A nanobody against an actinomycete acyl carrier protein

The surface covered by this nanobody was a mostly helical face of an acyl carrier protein from Actinomycetes, together with the adjoining loops. It mixed hydrophobic side chains with polar and charged ones.

Target sequence: MTAVQSDTLQALKEIVDEVAGVPAEDITPESSFIDDLGMDSLTIVSLFVLIQRRFGTDVPNAVFDRLTTVGQAVAYLEHGEIPA

Starting nanobody: EVQLVESGGRLVRTGGSLRLSCAASGFTINNYIIGWFRQAPGKEREVVAAIAPGDDDTWHADFVKGRFTISRDNAKNTVYLQMNSLKPEDTAVYYCAAHSRGRGSEKEEYWGQGTQVTVSS

The two are predicted to dock like this:
Amino acid sequence: MTAVQSDTLQALKEIVDEVAGVPAEDITPESSFIDDLGMDSLTIVSLFVLIQRRFGTDVPNAVFDRLTTVGQAVAYLEHGEIPA
Amino acid sequence: EVQLVESGGRLVRTGGSLRLSCAASGFTINNYIIGWFRQAPGKEREVVAAIAPGDDDTWHADFVKGRFTISRDNAKNTVYLQMNSLKPEDTAVYYCAAHSRGRGSEKEEYWGQGTQVTVSS
């Protein structure tokens, strides 16, 4: 329960709103960056630059390509969890 | 009128250094996320480094950390990629791109033409 309502989730929603123009209330952990939120590769790079700025967390290339949903990004930022 | 022009790509030996430039005209780069991308033959384009608008916050891909450094000179409206300790696997066409921070249809996206970097053994 608390993982989906974390400060991390709220901060990530704010960044997504900033780079993609999607209101935070329309974003869920199941939202796909590409398919649901309409991000292209440059927008996704912008997302991860702002993530690094906000959270101080480095996102390796191998992880960058595997984080397809908002929830997966939250899990990585909070616990270092990389999707299978 | 709006342009990004990369320069500086050339043939170098393994272990060598290059500095790529991405000069912008028609817009102010400090207001944009600027990224360097590369694409080797037969491979997908991959992001190399990026720099945030207004700040010196940067991001570098793991495969270039410690070797490449992105930087910005606002007075020259130019972004650089300093490439040290070059390896043959760094051989690629390098592109710069600029992406405005904005919502929906207000986003602006610009790409340069690319500059070839070739690293020989």

Every structure and every verdict on binding came from prediction, not measurement. Residues are numbered sequentially along each chain, without an antibody scheme. Swaps always name binder residues, and each variant was built on and compared with the current lead, initially the starting nanobody.

The first variant carried W59->R in CDR2, and its predicted binding was on par with the start. Tryptophan had only grazed the target, while arginine lay against target F48 and V49 and hydrogen-bonded to the backbone of target V59. The new contacts brought no net gain, and the swap was not kept.

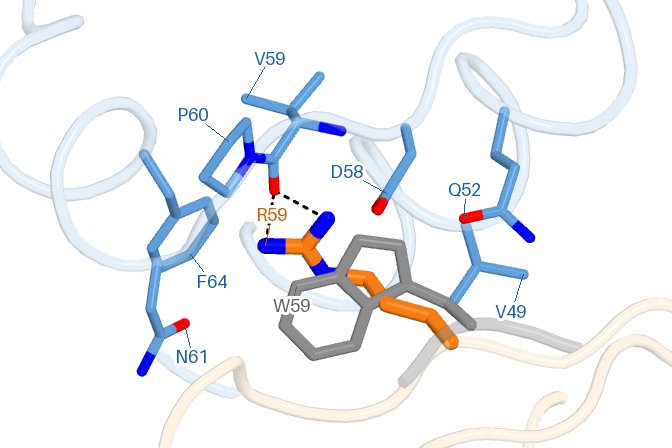
W59->R near target V49, Q52, V59 and N61, with the old side chain gray, the new one orange and target residues blue. Each close-up shows one of several predicted models, with close polar atoms joined by dashes; the text goes by what most predictions agree on, which may be fewer bonds.

With W59->N, the modelled complex weakened. Asparagine is much shorter and more polar than tryptophan, but the variant could not be placed reliably, so no contacts explained the loss.

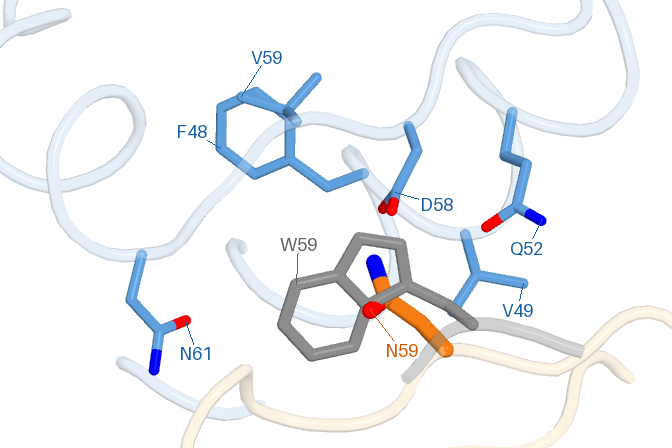
W59->N with target F48, V49, Q52 and N61.

W59->L + H99->E was likely a wash. Leucine met target F48, V49 and F64. In CDR3, glutamate kept histidine's contacts with target L42 and T43 and added a hydrogen bond to the latter, but sat near the negative charge of target D40. Better packing and repulsion may have cancelled.

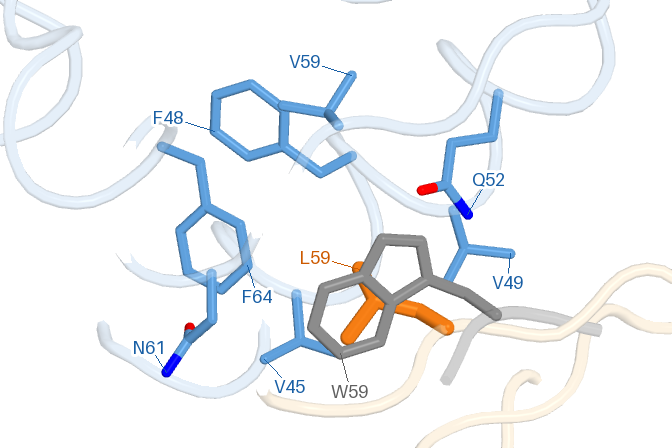
W59->L beside target F48, V49 and F64.

Variant D55->T + K107->V was predicted to bind like the current lead. Threonine in CDR2 stayed against target R53 without aspartate's salt bridge. Valine in CDR3 only brushed target V19, where lysine had packed and bonded to the backbone. Neither charged side chain appeared essential.

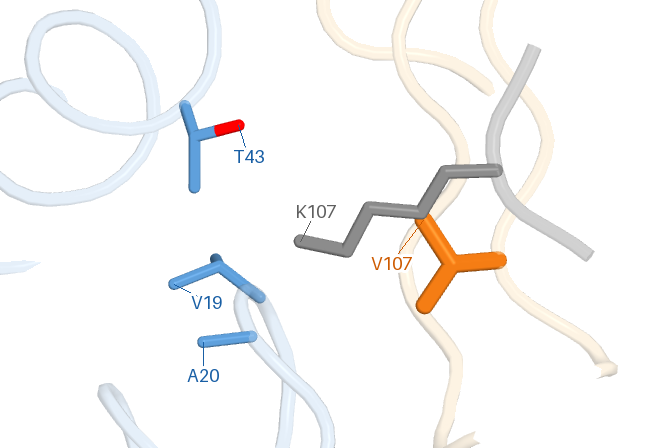
K107->V with target V19, A20 and T43.

For R101->V + E109->R, both in CDR3, predicted binding was far stronger than that of the current lead. Binder R101 had formed a salt bridge with target E18 but lay close to target R53, and binder E109 had sat near target D40. The swaps removed both like-charge pairings. Valine made only light contacts, while the new arginine paired with target D40, rested on target L42 and hydrogen-bonded to target T43. Better charge matching probably helped, although neither swap was tested alone. This variant became the current lead.

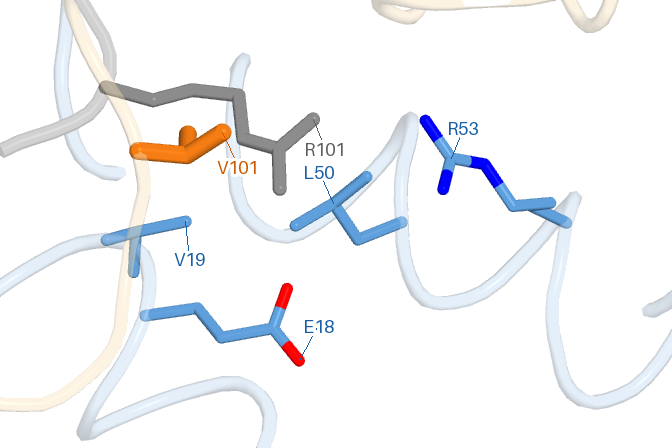
R101->V among target E18, V19, L50 and R53.

Owing to A98->L + K107->T in CDR3, the computed complex weakened. Leucine, like alanine, hardly reached target L42. Threonine gave up lysine's packing on target V19 and its hydrogen bond, which in this lead went to the backbone of target E18. Either the added bulk or the lost contacts could have been responsible.

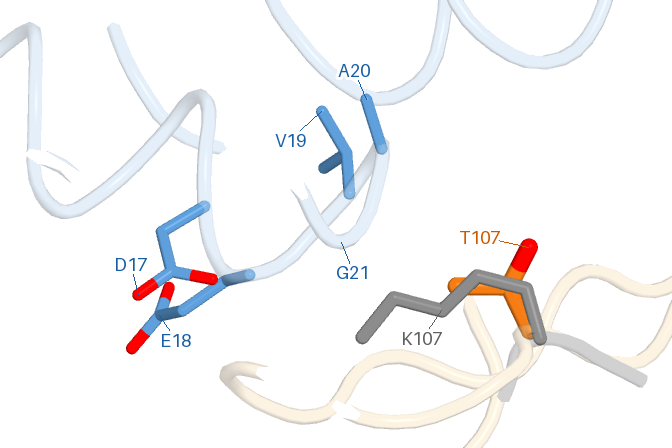
K107->T beside target residues D17 to G21.

I33->M in CDR1 was likely a setback. Methionine touched target S46, V49 and L50 just as isoleucine had, so those contacts did not explain the result. A longer, more flexible chain may have fitted less well against the helix.

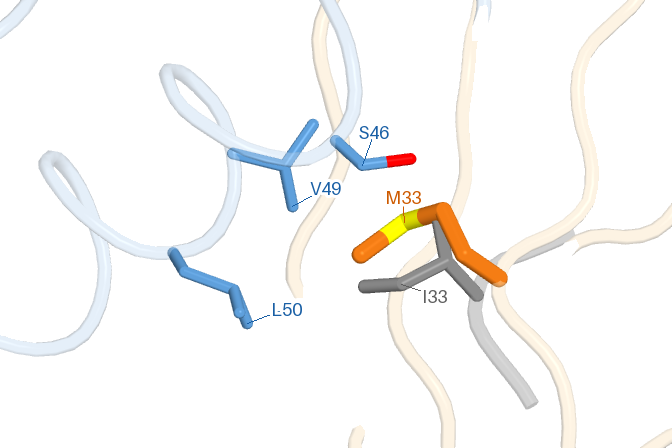
I33->M with target S46, V49 and L50.

Variant A98->Y behaved in the prediction as a severely compromised binder. Tyrosine made no more contact with target L42 than alanine had. Elsewhere, hydrogen bonds formed to target N61, but binder F37 left target S41, binder A50 left target V45, and binder W59 lost its bond to the target backbone. The large ring probably shifted how the nanobody sat.

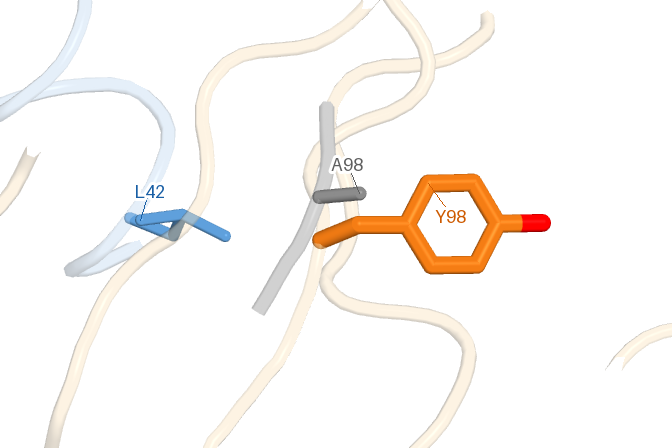
A98->Y next to target L42.

Next came D57->Y + W59->F in CDR2, whose computed binding matched that of the current lead. Aspartate had touched only target R53, and tyrosine added target V49 and Q52. Phenylalanine met only target V49, whereas tryptophan in this lead covered target V45, F48 and N61 and bonded to the backbone of target V59. A gain at one position may have offset a loss at the other.

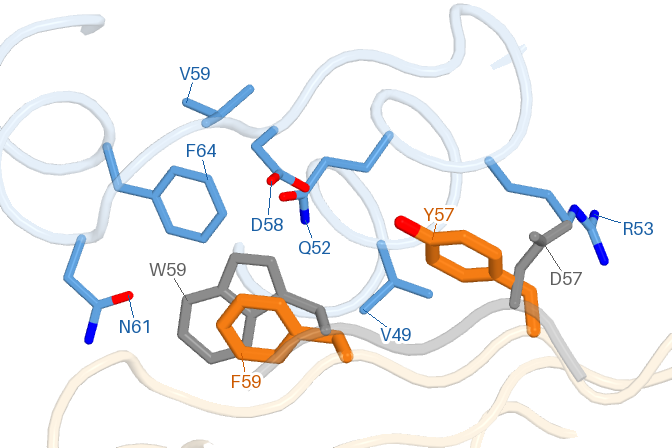
D57->Y + W59->F with target V49, Q52, R53 and N61.

With H99->Y + R109->Y, the modelled complex weakened sharply. Binder Y99 retained histidine's hydrogen bond to the backbone of target V19. Binder Y109 stayed on target L42 but offered target D40 a hydrogen bond in place of a salt bridge, and binder W111 lost its own contact with that leucine. Two large rings may have crowded this patch.

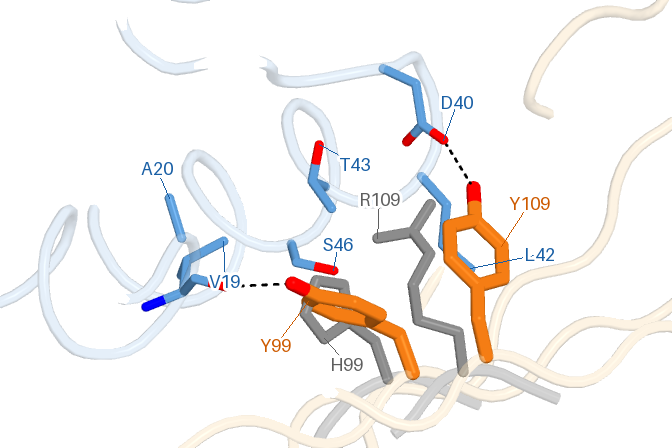
H99->Y + R109->Y around target V19, D40, L42 and T43.

W59->S was likely a step backward. Serine only skimmed target F48, V49 and Q52, giving up tryptophan's broad packing and its backbone hydrogen bond. As with asparagine, a short polar side chain seemed unable to cover this largely hydrophobic area.

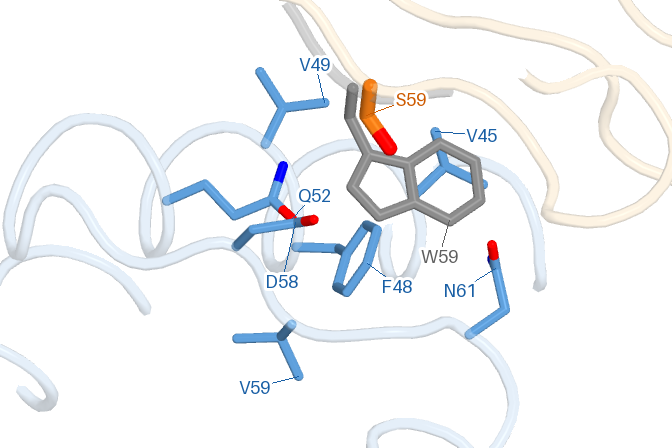
W59->S near target V45, F48, V49 and V59.

Variant I33->Q + R109->N was predicted to be a much poorer binder. Glutamine kept isoleucine's contacts with target S46 and V49 but not L50. Asparagine replaced the salt bridge to target D40 with a hydrogen bond and no longer bonded to target T43. An amide beside the target's valine may have been costly, but the two effects could not be separated.

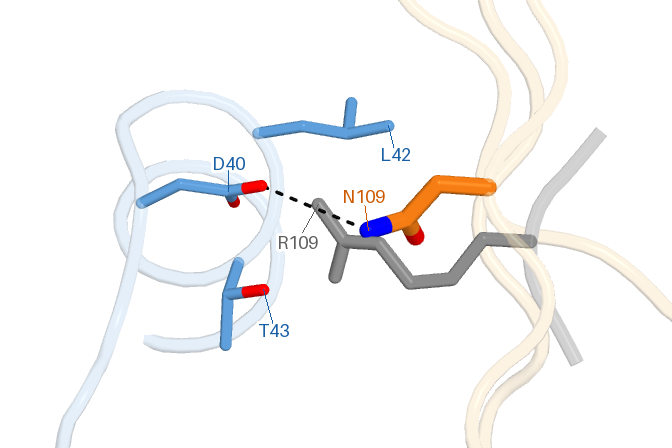
R109->N with target D40, L42 and T43.

For D55->W, expected binding was level with that of the current lead. The salt bridge to target R53 gave way to a glancing touch by the indole ring. This again suggested that the bridge was worth little, as is common for ion pairs exposed to water.

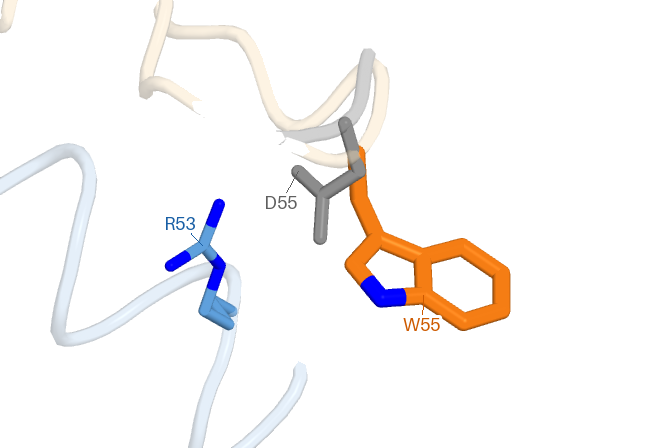
D55->W beside target R53.

Owing to I33->V, the predicted complex strengthened. Valine, one carbon smaller, kept target S46 and V49 and let go of target L50. Around it, binder A52 reached target V49, binder H99 hydrogen-bonded to target S46, and binder V101 settled on target V19. The smaller side chain apparently let its neighbours approach more closely. This variant became the current lead.

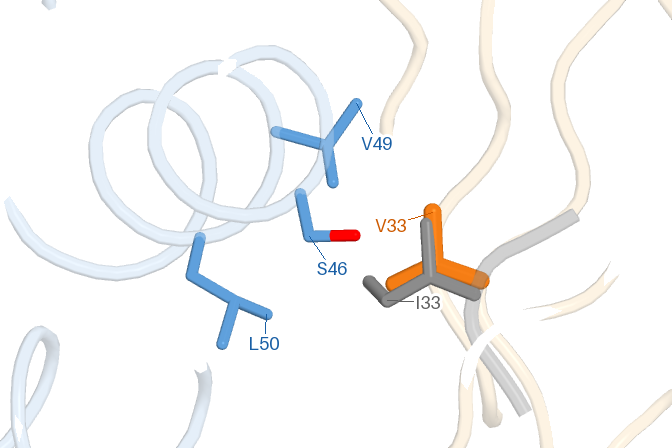
I33->V with target S46, V49 and L50.

H99->L + R109->S was likely an even trade. Leucine preserved histidine's packing on target V19, L42 and T43 without its hydrogen bonds, and serine lost arginine's bonds to target D40 and T43. New hydrogen bonds from the binder backbone to target Q52 and N61 may have compensated. In this combination, at least, the salt bridge was dispensable.

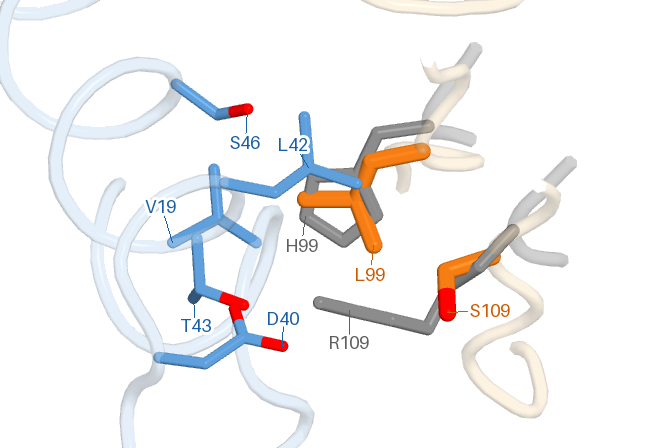
H99->L + R109->S among target V19, D40, L42, T43 and S46.

Variant A52->L + W59->F in CDR2 was modelled as a far weaker binder. Leucine added target L50 to alanine's contact with target V49, but binder V33 lost its hold on that valine. Phenylalanine lost tryptophan's packing on target F48 and V49 and could not donate its hydrogen bond. Since phenylalanine had been tolerated in another pairing, crowding by leucine was a plausible but unproven cause.

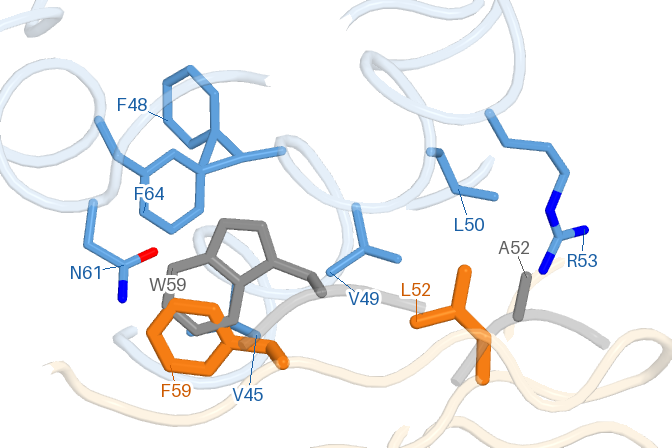
A52->L + W59->F with target V45, F48, V49, L50 and N61.

For the D57->V variant, predicted binding was stronger than that of the current lead. Aspartate had leaned on target R53 alone, while valine lay against both target Q52 and R53. These long polar residues have hydrocarbon stems, which probably suited a nonpolar partner. The swap was carried forward into the current lead.

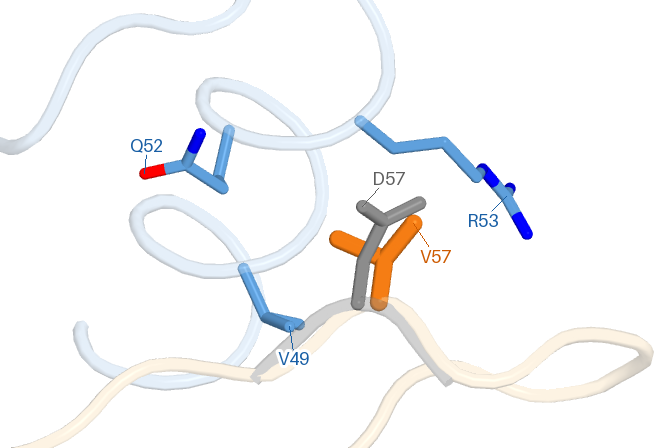
D57->V near target V49, Q52 and R53.

With V33->N + W59->K, the computed complex weakened greatly. Asparagine hydrogen-bonded to target S46 but lost valine's contact with target V49. Lysine kept tryptophan's backbone bond and gained a salt bridge to target D58, yet left target V45 and N61. The new polar bonds seemingly did not repay the lost packing.

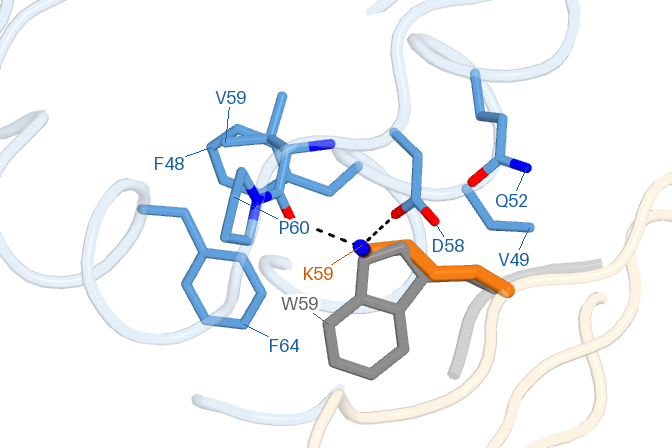
W59->K with target F48, V49, D58 and V59.

W59->L + R103->N was likely a setback. Leucine lay against target F48, V49 and F64 but lacked tryptophan's backbone bond and its contacts with target V45 and N61. Binder position 103, in CDR3, had no lasting contact before or after. The contacts therefore pointed to leucine, though only tentatively. It had been tolerated in a pairing on the starting design, where tryptophan was less engaged.

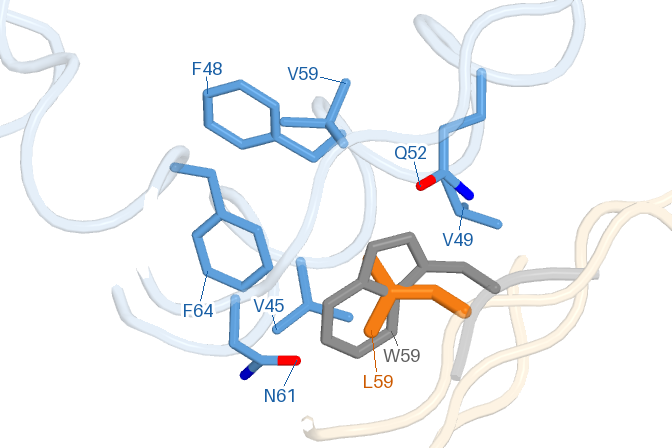
W59->L among target V45, F48, V49, N61 and F64.

The best design overall carried I33->V + D57->V + R101->V + E109->R. It was predicted to bind far better than the start, and its interface was modelled with confidence.

Final nanobody: EVQLVESGGRLVRTGGSLRLSCAASGFTINNYVIGWFRQAPGKEREVVAAIAPGDDVTWHADFVKGRFTISRDNAKNTVYLQMNSLKPEDTAVYYCAAHSVGRGSEKERYWGQGTQVTVSS

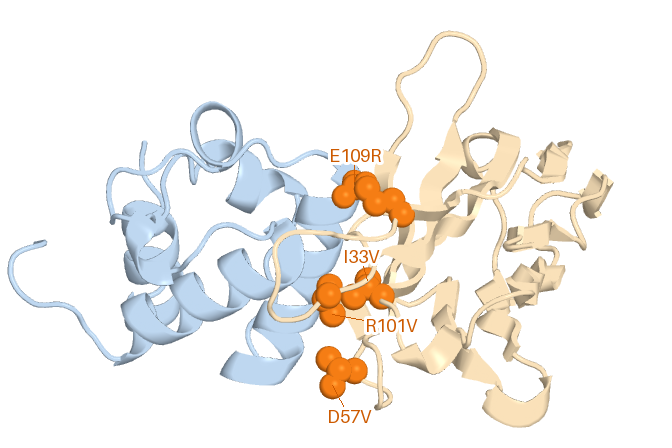
The whole final complex, with the target pale blue, the binder pale orange and the side chains that differ from the start as orange spheres.

The predictions favored a binder that covered the target's hydrophobic helical surface closely. They preferred compact valine at binder position 33, against target S46 and V49, and valine over aspartate at 57, against target Q52 and R53. No replacement improved on binder W59, which spanned target V45, F48, V49 and N61 and bonded to the target backbone. Binder F37, V47, A50, A97 and W111 completed the cover of target L42 and V45, though none was varied.

In CDR3, the predictions favored valine at 101, against target V19 and L50, together with arginine at 109, facing target D40. Binder H99 packed and hydrogen-bonded between these patches, although leucine there with serine at 109 did about as well. Binder position 55 was permissive. The things to avoid were like charges beside target D40 and R53, short polar residues at binder position 59, methionine at 33 and bulk at 98. On the less direct evidence of paired swaps, the predictions also disfavored amides at 33, a larger residue at 52, and tyrosines at both 99 and 109.